Remodelling a minibinder against a DUF4426 protein from Beggiatoa

The target, a DUF4426 domain-containing protein from Beggiatoa, or possibly one domain of it: MRVLIYGFYALLLLTVSVKAEQAVFGDYVVHYAAIPTVAIPEEMAKKYQIMQGAHYGLLNVSVFQTAKEGADKAVFANISATMREANGKEQEILLRLVQETGISYVGVFPFREGASLTFTLMVDPNLQGTVQQITFSQSFFSD

The starting binder, of 68 residues: MKRKRFKYGKSTVVADYDEEEGVTFYLETKDENGEPVYTFLEELPPEYGYTDRKIRALVALAPFFINN

Folding the sequences together gives this model.
């Protein structure tokens, strides 16, 4: 049985996971997230052709341009992604464009139950030739 | 019913959810008077209980629905 101290740490872990989803670079905001594919409703996964499996995750990266006036706009970007476990074995995550009503770059990656993965994203918003780096870590569970 | 919000620049995505009603996603913007305007994005059926943890994961997909 977990004590109150573990409950406090669990709350801290949850807040870190929620707050690791954005990076701001000038007028651009990069939204990124990694989730287990089993968390995706089956009909949504079918609609967007996302493979689902107990030990597969989805990386989703989207880029928006903010403006002083008017609405933010989804923009294209050159994006590459890698991941590694604590042992430092780096693997590429192949991203594909999903463009229906929005613009997203998605890739499926394998994970070992409970593994902590470190992701490195290289993002060139609006294809300007200026690459920005984002690094984040997250643990994954099938359930 | 619970609500979770995510910021995307000036825009906010709102997820309204509970165990019996499923999840509905809206884009929240403001009109010229500063009043909130909600535009429907997507709806998910109530097949399984939606916990805060699952909703936080599902909101990661909100950019699929945000129109350019």

The target site combines a strand surface, including His31, Ile35, Leu58, Asn60, Phe64 and Val106, with helical residues such as Met44 and Tyr48 and the surrounding loops. The binder's helix supplies most of the starting contacts, through Leu58, Ala60, Leu61, Pro63, Phe64 and Phe65. All structures and outcomes here are computer predictions rather than measurements, and real binding may differ. Each round mutates the binder and compares the result with the incumbent, the best design so far.

Round 1 makes Phe64Tyr, which is predicted to weaken binding. The binder's helical Phe64 lies against target Tyr48, Ser104 and Val106, and its backbone hydrogen-bonds to target Thr101 and Gly102. Tyrosine adds only a hydroxyl, yet the variant has no reliable pose from which to read the cause. The starting design stays.

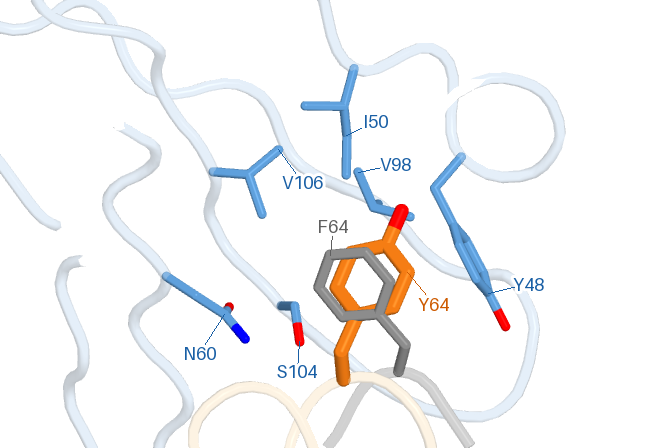
Phe64Tyr near target Tyr48, Ser104 and Val106, with the old side chain gray, the new one orange and target residues blue. Here and below, any dashes link polar atoms that lie close in one sampled model; only those that persist from model to model count as bonds in the text.

In round 2, Pro63Thr leaves predicted binding about the same. Proline at this helix position rests on target Ser62 and Phe64. Threonine keeps that packing and adds hydrogen bonds to target Asn60, Ser62 and Ser104. These may merely repay the cost of taking polar groups out of water. Proline is retained.

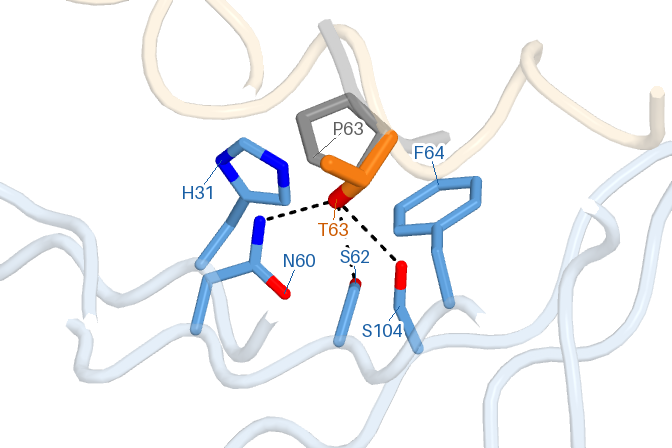
Pro63Thr with target Asn60, Ser62, Phe64 and Ser104.

Round 3 combines Phe6Gln/Tyr8Phe/Phe64Tyr, and binding is predicted to weaken. In the binder's first strand, Phe6 has no persistent contact and Tyr8 touches target His31. Changing both does not rescue Phe64Tyr: the pose is again uncertain, and the mutations are dropped.

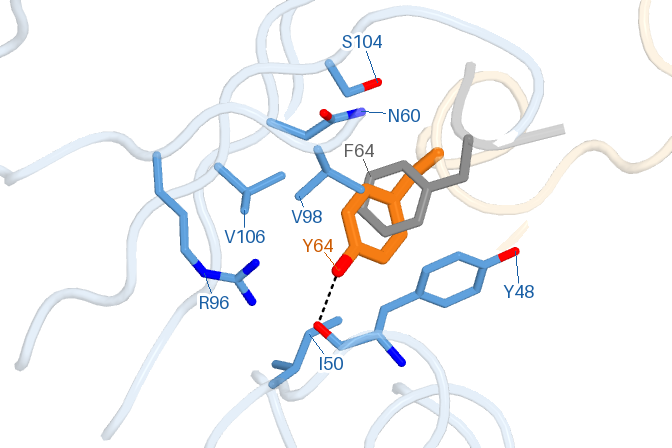
Phe64Tyr from round 3, near target Tyr48, Ile50 and Val106.

Tyr8Phe alone, in round 4, makes little difference to predicted binding. Either ring packs on target His31, suggesting that the hydroxyl matters little in this setting. Binder Thr29 gains contact with target Ala71, while binder Asn68 loses its backbone hydrogen bond to target Thr101. The incumbent stands.

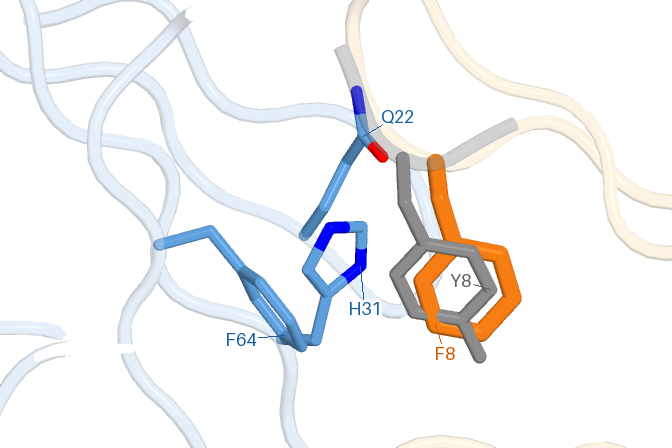
Tyr8Phe beside target Gln22, His31 and Phe64.

Round 5 makes Phe6Gln/Phe64Tyr/Ile66Phe, which is predicted to strengthen binding. The pose shifts. Binder Gln6 now touches target Ala20 and hydrogen-bonds to its backbone. Binder Tyr64 sits among target Tyr48, Ile50, Leu58, Val98 and Val106, a largely nonpolar pocket suited to an aromatic ring. In the following loop, binder residue 66 moves from target Phe64 to Met44. Binder Arg53 also reaches target Ala39 and the Phe141 backbone, although the salt bridge from binder Glu42 to target Lys47 is lost.

Since Phe64Tyr is unfavorable alone, its value seems to depend on its partners and the shifted pose. No single mutation can take the credit, and all three enter the new incumbent.

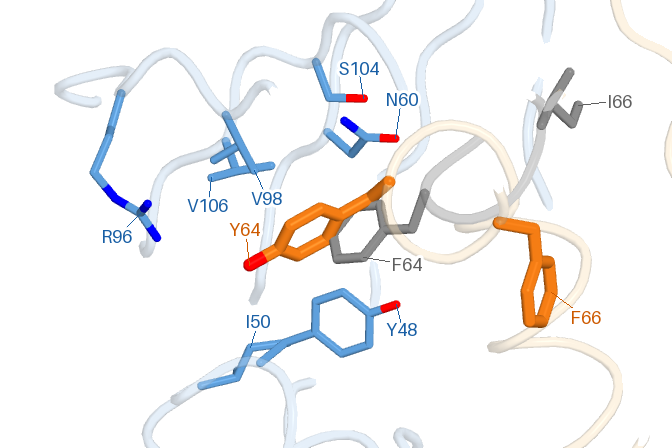
Phe64Tyr and Ile66Phe, shown with target Tyr48, Ile50, Val98 and Val106.

Asn68Ala follows in round 6 and is predicted to strengthen binding. This terminal binder residue only grazes target Thr101 as asparagine, and target Phe64 as alanine, so any benefit is probably indirect. Elsewhere, binder Tyr8, Leu27 and Tyr64 gain packing on target Ala20, Ala71 and Ser104, respectively, while binder Lys10 loses a backbone hydrogen bond to target Asp72. Alanine is carried forward.

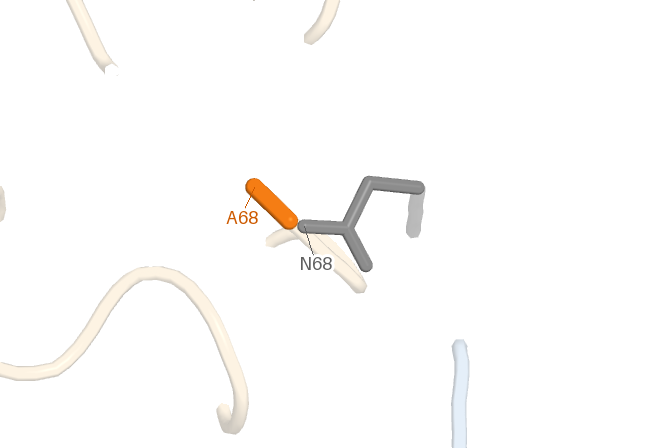
Asn68Ala, with the old binder laid onto the new pose and no target residue near enough to draw.

Round 7 tries Tyr8Thr/Lys10Gln/Ala60Phe, and predicted binding weakens sharply. In the incumbent, binder Tyr8 covers target Ala20 and His31, the loop residue Lys10 touches target Thr66, and the helical Ala60 fits against target Lys19 and Ala20. The variant cannot be placed with confidence. Losing the ring at 8 or crowding the interface at 60 could be responsible, but the effects cannot be separated. None is kept.

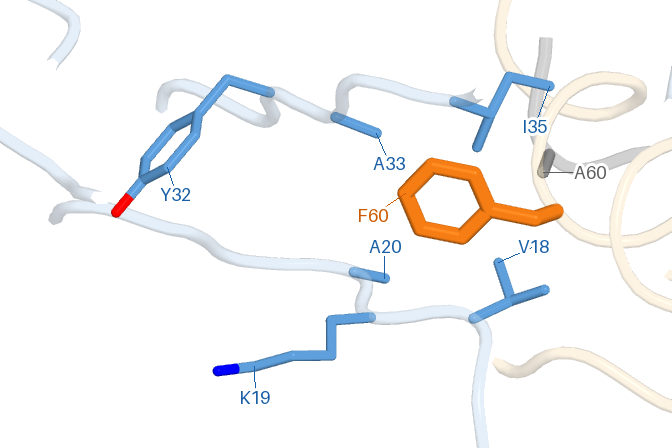
Ala60Phe near target Val18, Lys19, Ala20 and Ile35.

With Pro63Ala in round 8, binding is predicted to weaken greatly. Binder Pro63 packs on target Ser62 and Phe64 and makes a backbone hydrogen bond to Ser104; the alanine variant has no dependable pose. Threonine was tolerated in the starting design, so the position may need enough bulk to fill this spot rather than proline specifically. Proline stays.

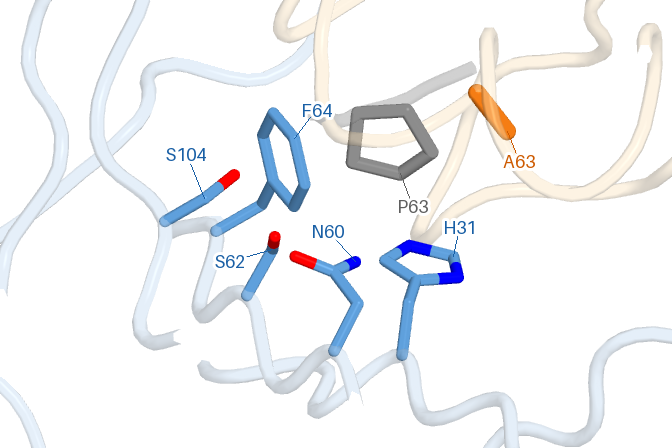
Pro63Ala laid onto the incumbent's pose, near target Ser62, Phe64 and Ser104.

Round 9 pairs Arg53Lys/Phe65Asn, which is predicted to weaken binding severely. In the binder's helix, Arg53 touches target Ala39 and Asp143 and hydrogen-bonds to the Phe141 and Ser142 backbones. Binder Phe65 lies among target Ile40, Met44, Tyr48 and Ile50. Lysine keeps the charge but lacks arginine's broad hydrogen-bonding group, and asparagine is small and polar for such an oily patch. Either could explain why no clear pose emerges, and the pair is discarded.

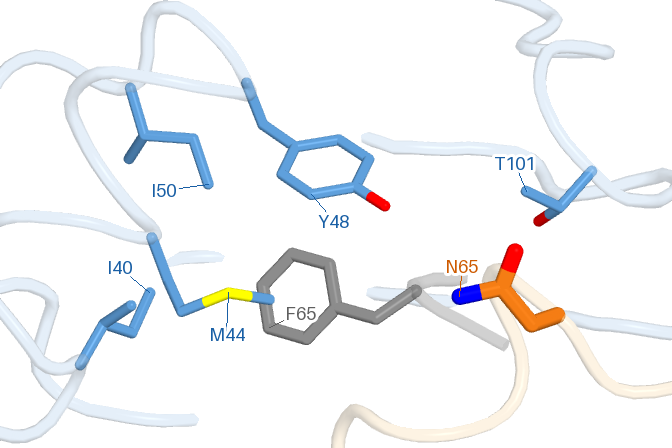
Phe65Asn laid onto the incumbent's pose, among target Ile40, Met44, Tyr48 and Ile50.

Round 10 returns to Tyr8Phe, which is now predicted to weaken binding greatly. The ring keeps target His31 but exchanges Ala20 for target Phe64. Binder Lys10, Leu27 and Thr29 lose their contacts with target Thr66, Ala71 and Gly70, respectively. Given the neutral result in round 4, the cost seems to depend on how this edge of the binder settles. Tyrosine is retained.

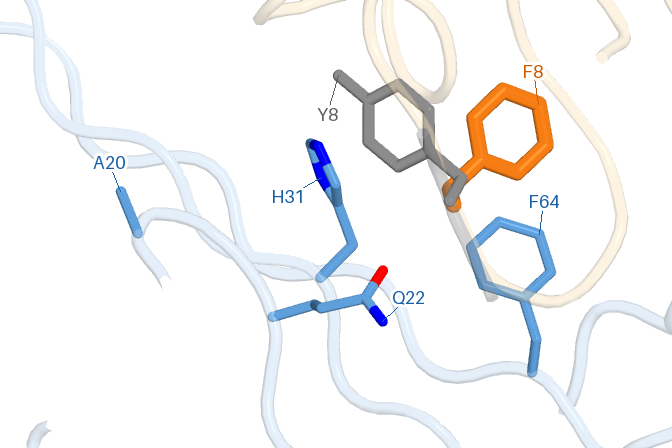
Tyr8Phe from round 10, with target Ala20, His31 and Phe64.

In round 11, Lys4Phe/Tyr8Phe is predicted to strengthen binding. Binder Phe8 packs only on target His31. The contacts of binder Lys10 and Thr29 are again lost, but that of Leu27 survives, and binder Arg53 adds a hydrogen bond to the target's Asp143 backbone. Lys4Phe is the sole difference from round 10, so it accounts for the reversal. Yet neither residue at this strand position holds a lasting contact with the target, leaving the mechanism unclear. Both mutations join the incumbent.

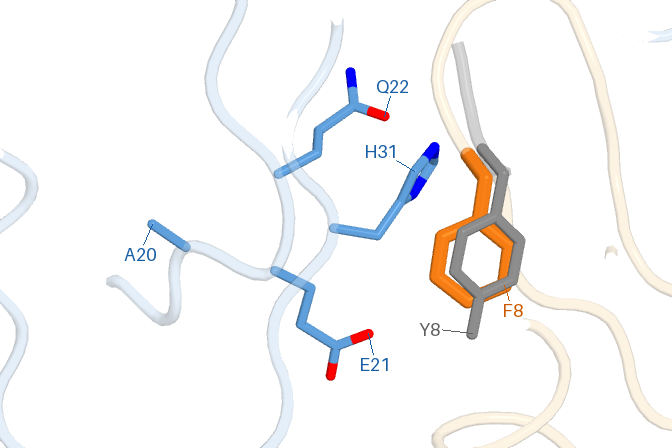
Tyr8Phe from round 11, with target Ala20, Glu21, Gln22 and His31.

Lys54Ile/Leu61Met/Asn67Thr, in round 12, is predicted to weaken binding by a wide margin. In the binder's helix, residue 54 moves from target Pro41 to Ala39, and Met61 keeps target Ile35, Leu58 and Asn60 but trades Ile40 for Ala33. Binder Thr67, in the terminal loop, still touches target Thr101 but loses asparagine's hydrogen bond to that backbone and its packing on Gly102. Branched leucine and the longer reach of asparagine may fit better, though the blame cannot be divided. The incumbent is unchanged.

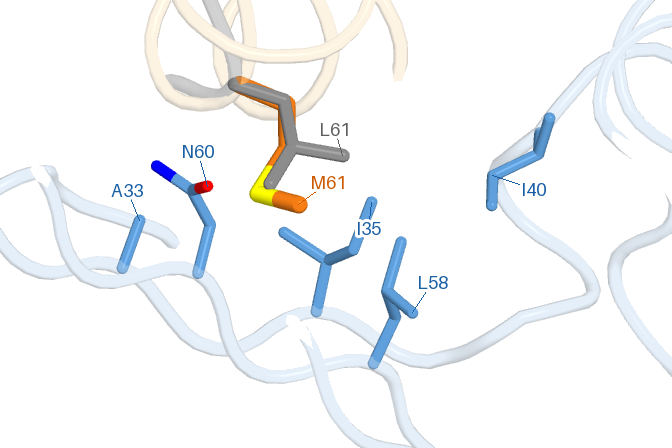
Leu61Met among target Ala33, Ile35, Ile40, Leu58 and Asn60.

Round 13 enlarges two helix residues with Leu58Phe/Tyr64Trp, and predicted binding weakens substantially. Binder Phe58 touches target Pro41 and Met44, as leucine did. Binder Trp64 reaches target Met44 and hydrogen-bonds to Asn60 and Gly102, but gives up target Leu58 and the bond to Thr101. Meanwhile, binder Leu44 and Tyr48 come away from target Met44. The bulkier rings may displace neighboring packing, and neither is adopted.

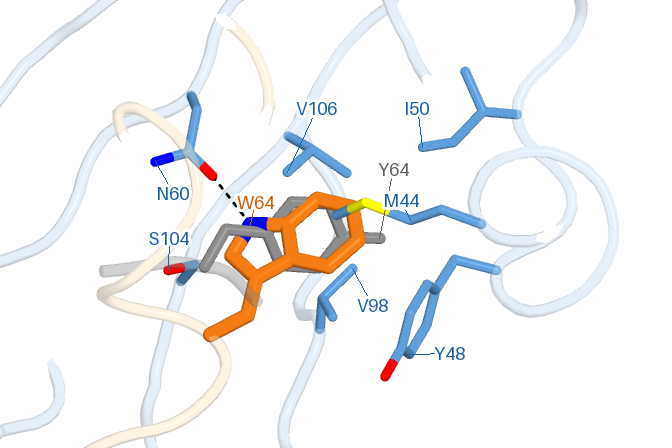
Tyr64Trp among target Met44, Tyr48, Asn60 and Val106.

Round 14 introduces Leu44Tyr/Arg53Glu/Phe66Thr, which is predicted to weaken binding drastically. Binder Leu44, on a strand, and Phe66 both cover target Met44 in the incumbent, and both become more polar. Glutamate at 53 cannot donate arginine's hydrogen bonds and would bring negative charge near target Asp143. With no credible pose, these remain possible causes only, and the set is dropped.

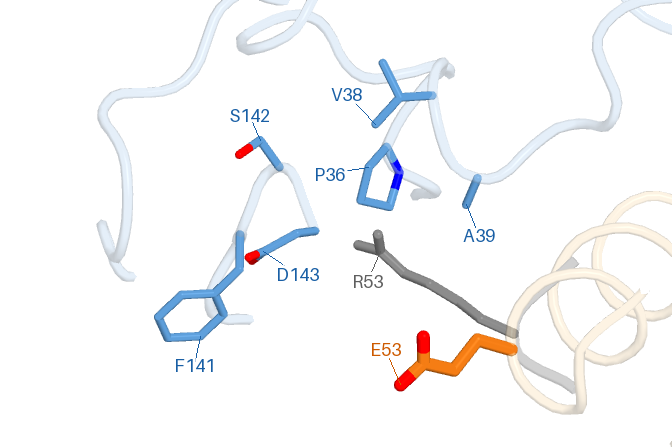
Arg53Glu laid onto the incumbent's pose, near target Ala39, Phe141, Ser142 and Asp143.

For Leu58Glu in round 15, the prediction is weaker binding. Glutamate still touches target Pro41 and Met44, but these nonpolar residues offer its charge no partner. Binder Leu44 and Tyr48 lose target Met44, and binder Phe65 loses target Ile40. New contacts from binder Lys10 to target Gly70 and binder Tyr50 to target Pro41 apparently do not compensate. Leucine stays.

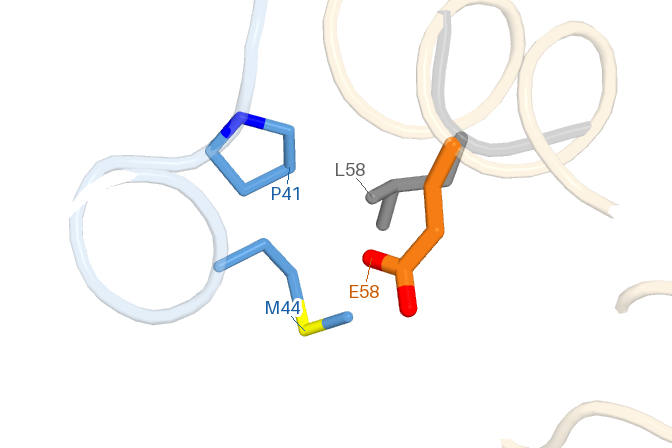
Leu58Glu against target Pro41 and Met44.

Round 16 makes Ala68Ile, and binding is predicted to strengthen. Alanine at the binder's terminus only brushes target Phe64; the larger isoleucine also comes lightly against target Ala71 and Asp72. Binder Arg53 loses its hydrogen bond to the target's Asp143 backbone. These faint contacts do not clearly explain the gain, but the variant becomes the incumbent.

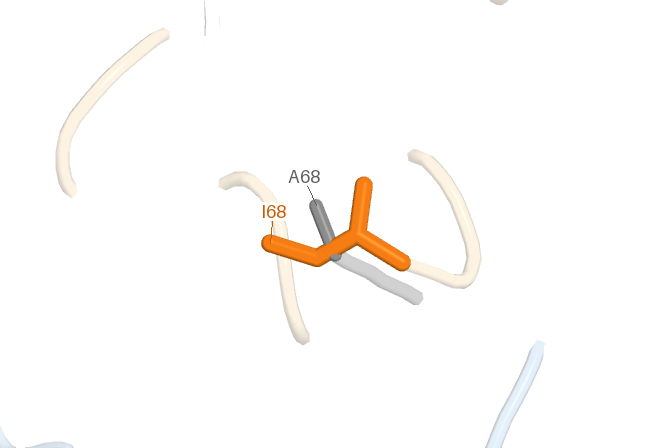
Ala68Ile, with no target residue close enough to draw.

In round 17, Tyr48Leu/Tyr64Asp is predicted to weaken binding heavily. The binder's loop residue Tyr48 lies on target Glu43 and Met44, while its Tyr64 fills the pocket bounded by target Tyr48, Ile50, Leu58, Val98 and Val106. No trustworthy pose remains. Placing a short, charged aspartate in that pocket is a likely cause, although losing the ring at binder position 48 may contribute. The incumbent stands.

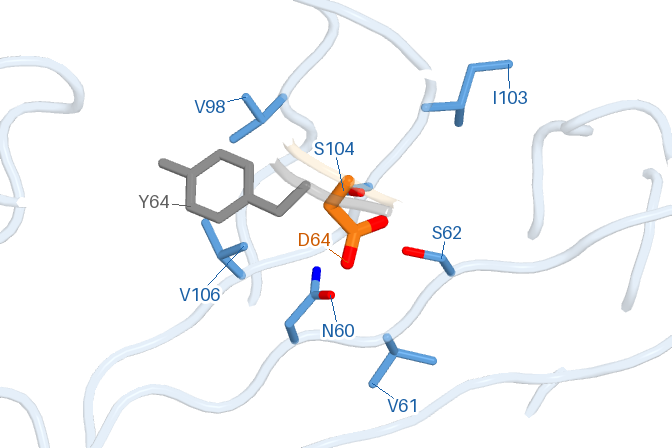
Tyr64Asp laid onto the incumbent's pose, near target Asn60, Val98, Ser104 and Val106.

The best design overall is the one from round 16: MKRFRQKFGKSTVVADYDEEEGVTFYLETKDENGEPVYTFLEELPPEYGYTDRKIRALVALAPYFFNI

It differs from the start by Lys4Phe/Phe6Gln/Tyr8Phe/Phe64Tyr/Ile66Phe/Asn68Ile. It is predicted to bind much more strongly, and its interface is modelled with confidence.

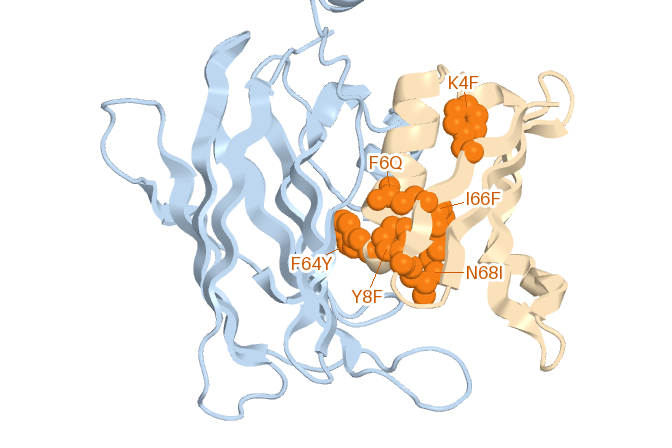
The final complex, with the target pale blue, the binder pale orange and side chains that differ from the start as orange spheres.

Against this target, the predictions favor a helix with closely fitted hydrophobic side chains. Binder position 64 places an aromatic ring between target Tyr48, Ile50, Leu58, Val98 and Val106, with tyrosine succeeding only alongside Gln6 and Phe66. Binder Leu58, Leu61 and Phe65 cover the surface around target Ile35, Ile40, Pro41 and Met44, and binder Leu44, Tyr48 and Phe66 close around that methionine. Binder position 63 appears to need a compact residue larger than alanine against target Ser62 and Phe64.

At the rim, the favored designs use binder Gln6, Arg53 and Asn67 to hydrogen-bond to the target's backbone at Ala20, Phe141 and Ser142, and Thr101, respectively. They keep a ring at binder position 8 against target His31, and benefit from Phe4 and Ile68 for reasons the contacts leave open.

The predictions argue most directly against glutamate at binder position 58 and alanine at 63. On the weaker evidence of combined mutations, they also discourage bulkier rings at 58, 60 and 64, small polar residues at 64 to 66, and replacement of Arg53. Even a single hydroxyl, at position 8 or 64, is best judged together with the rest of the design.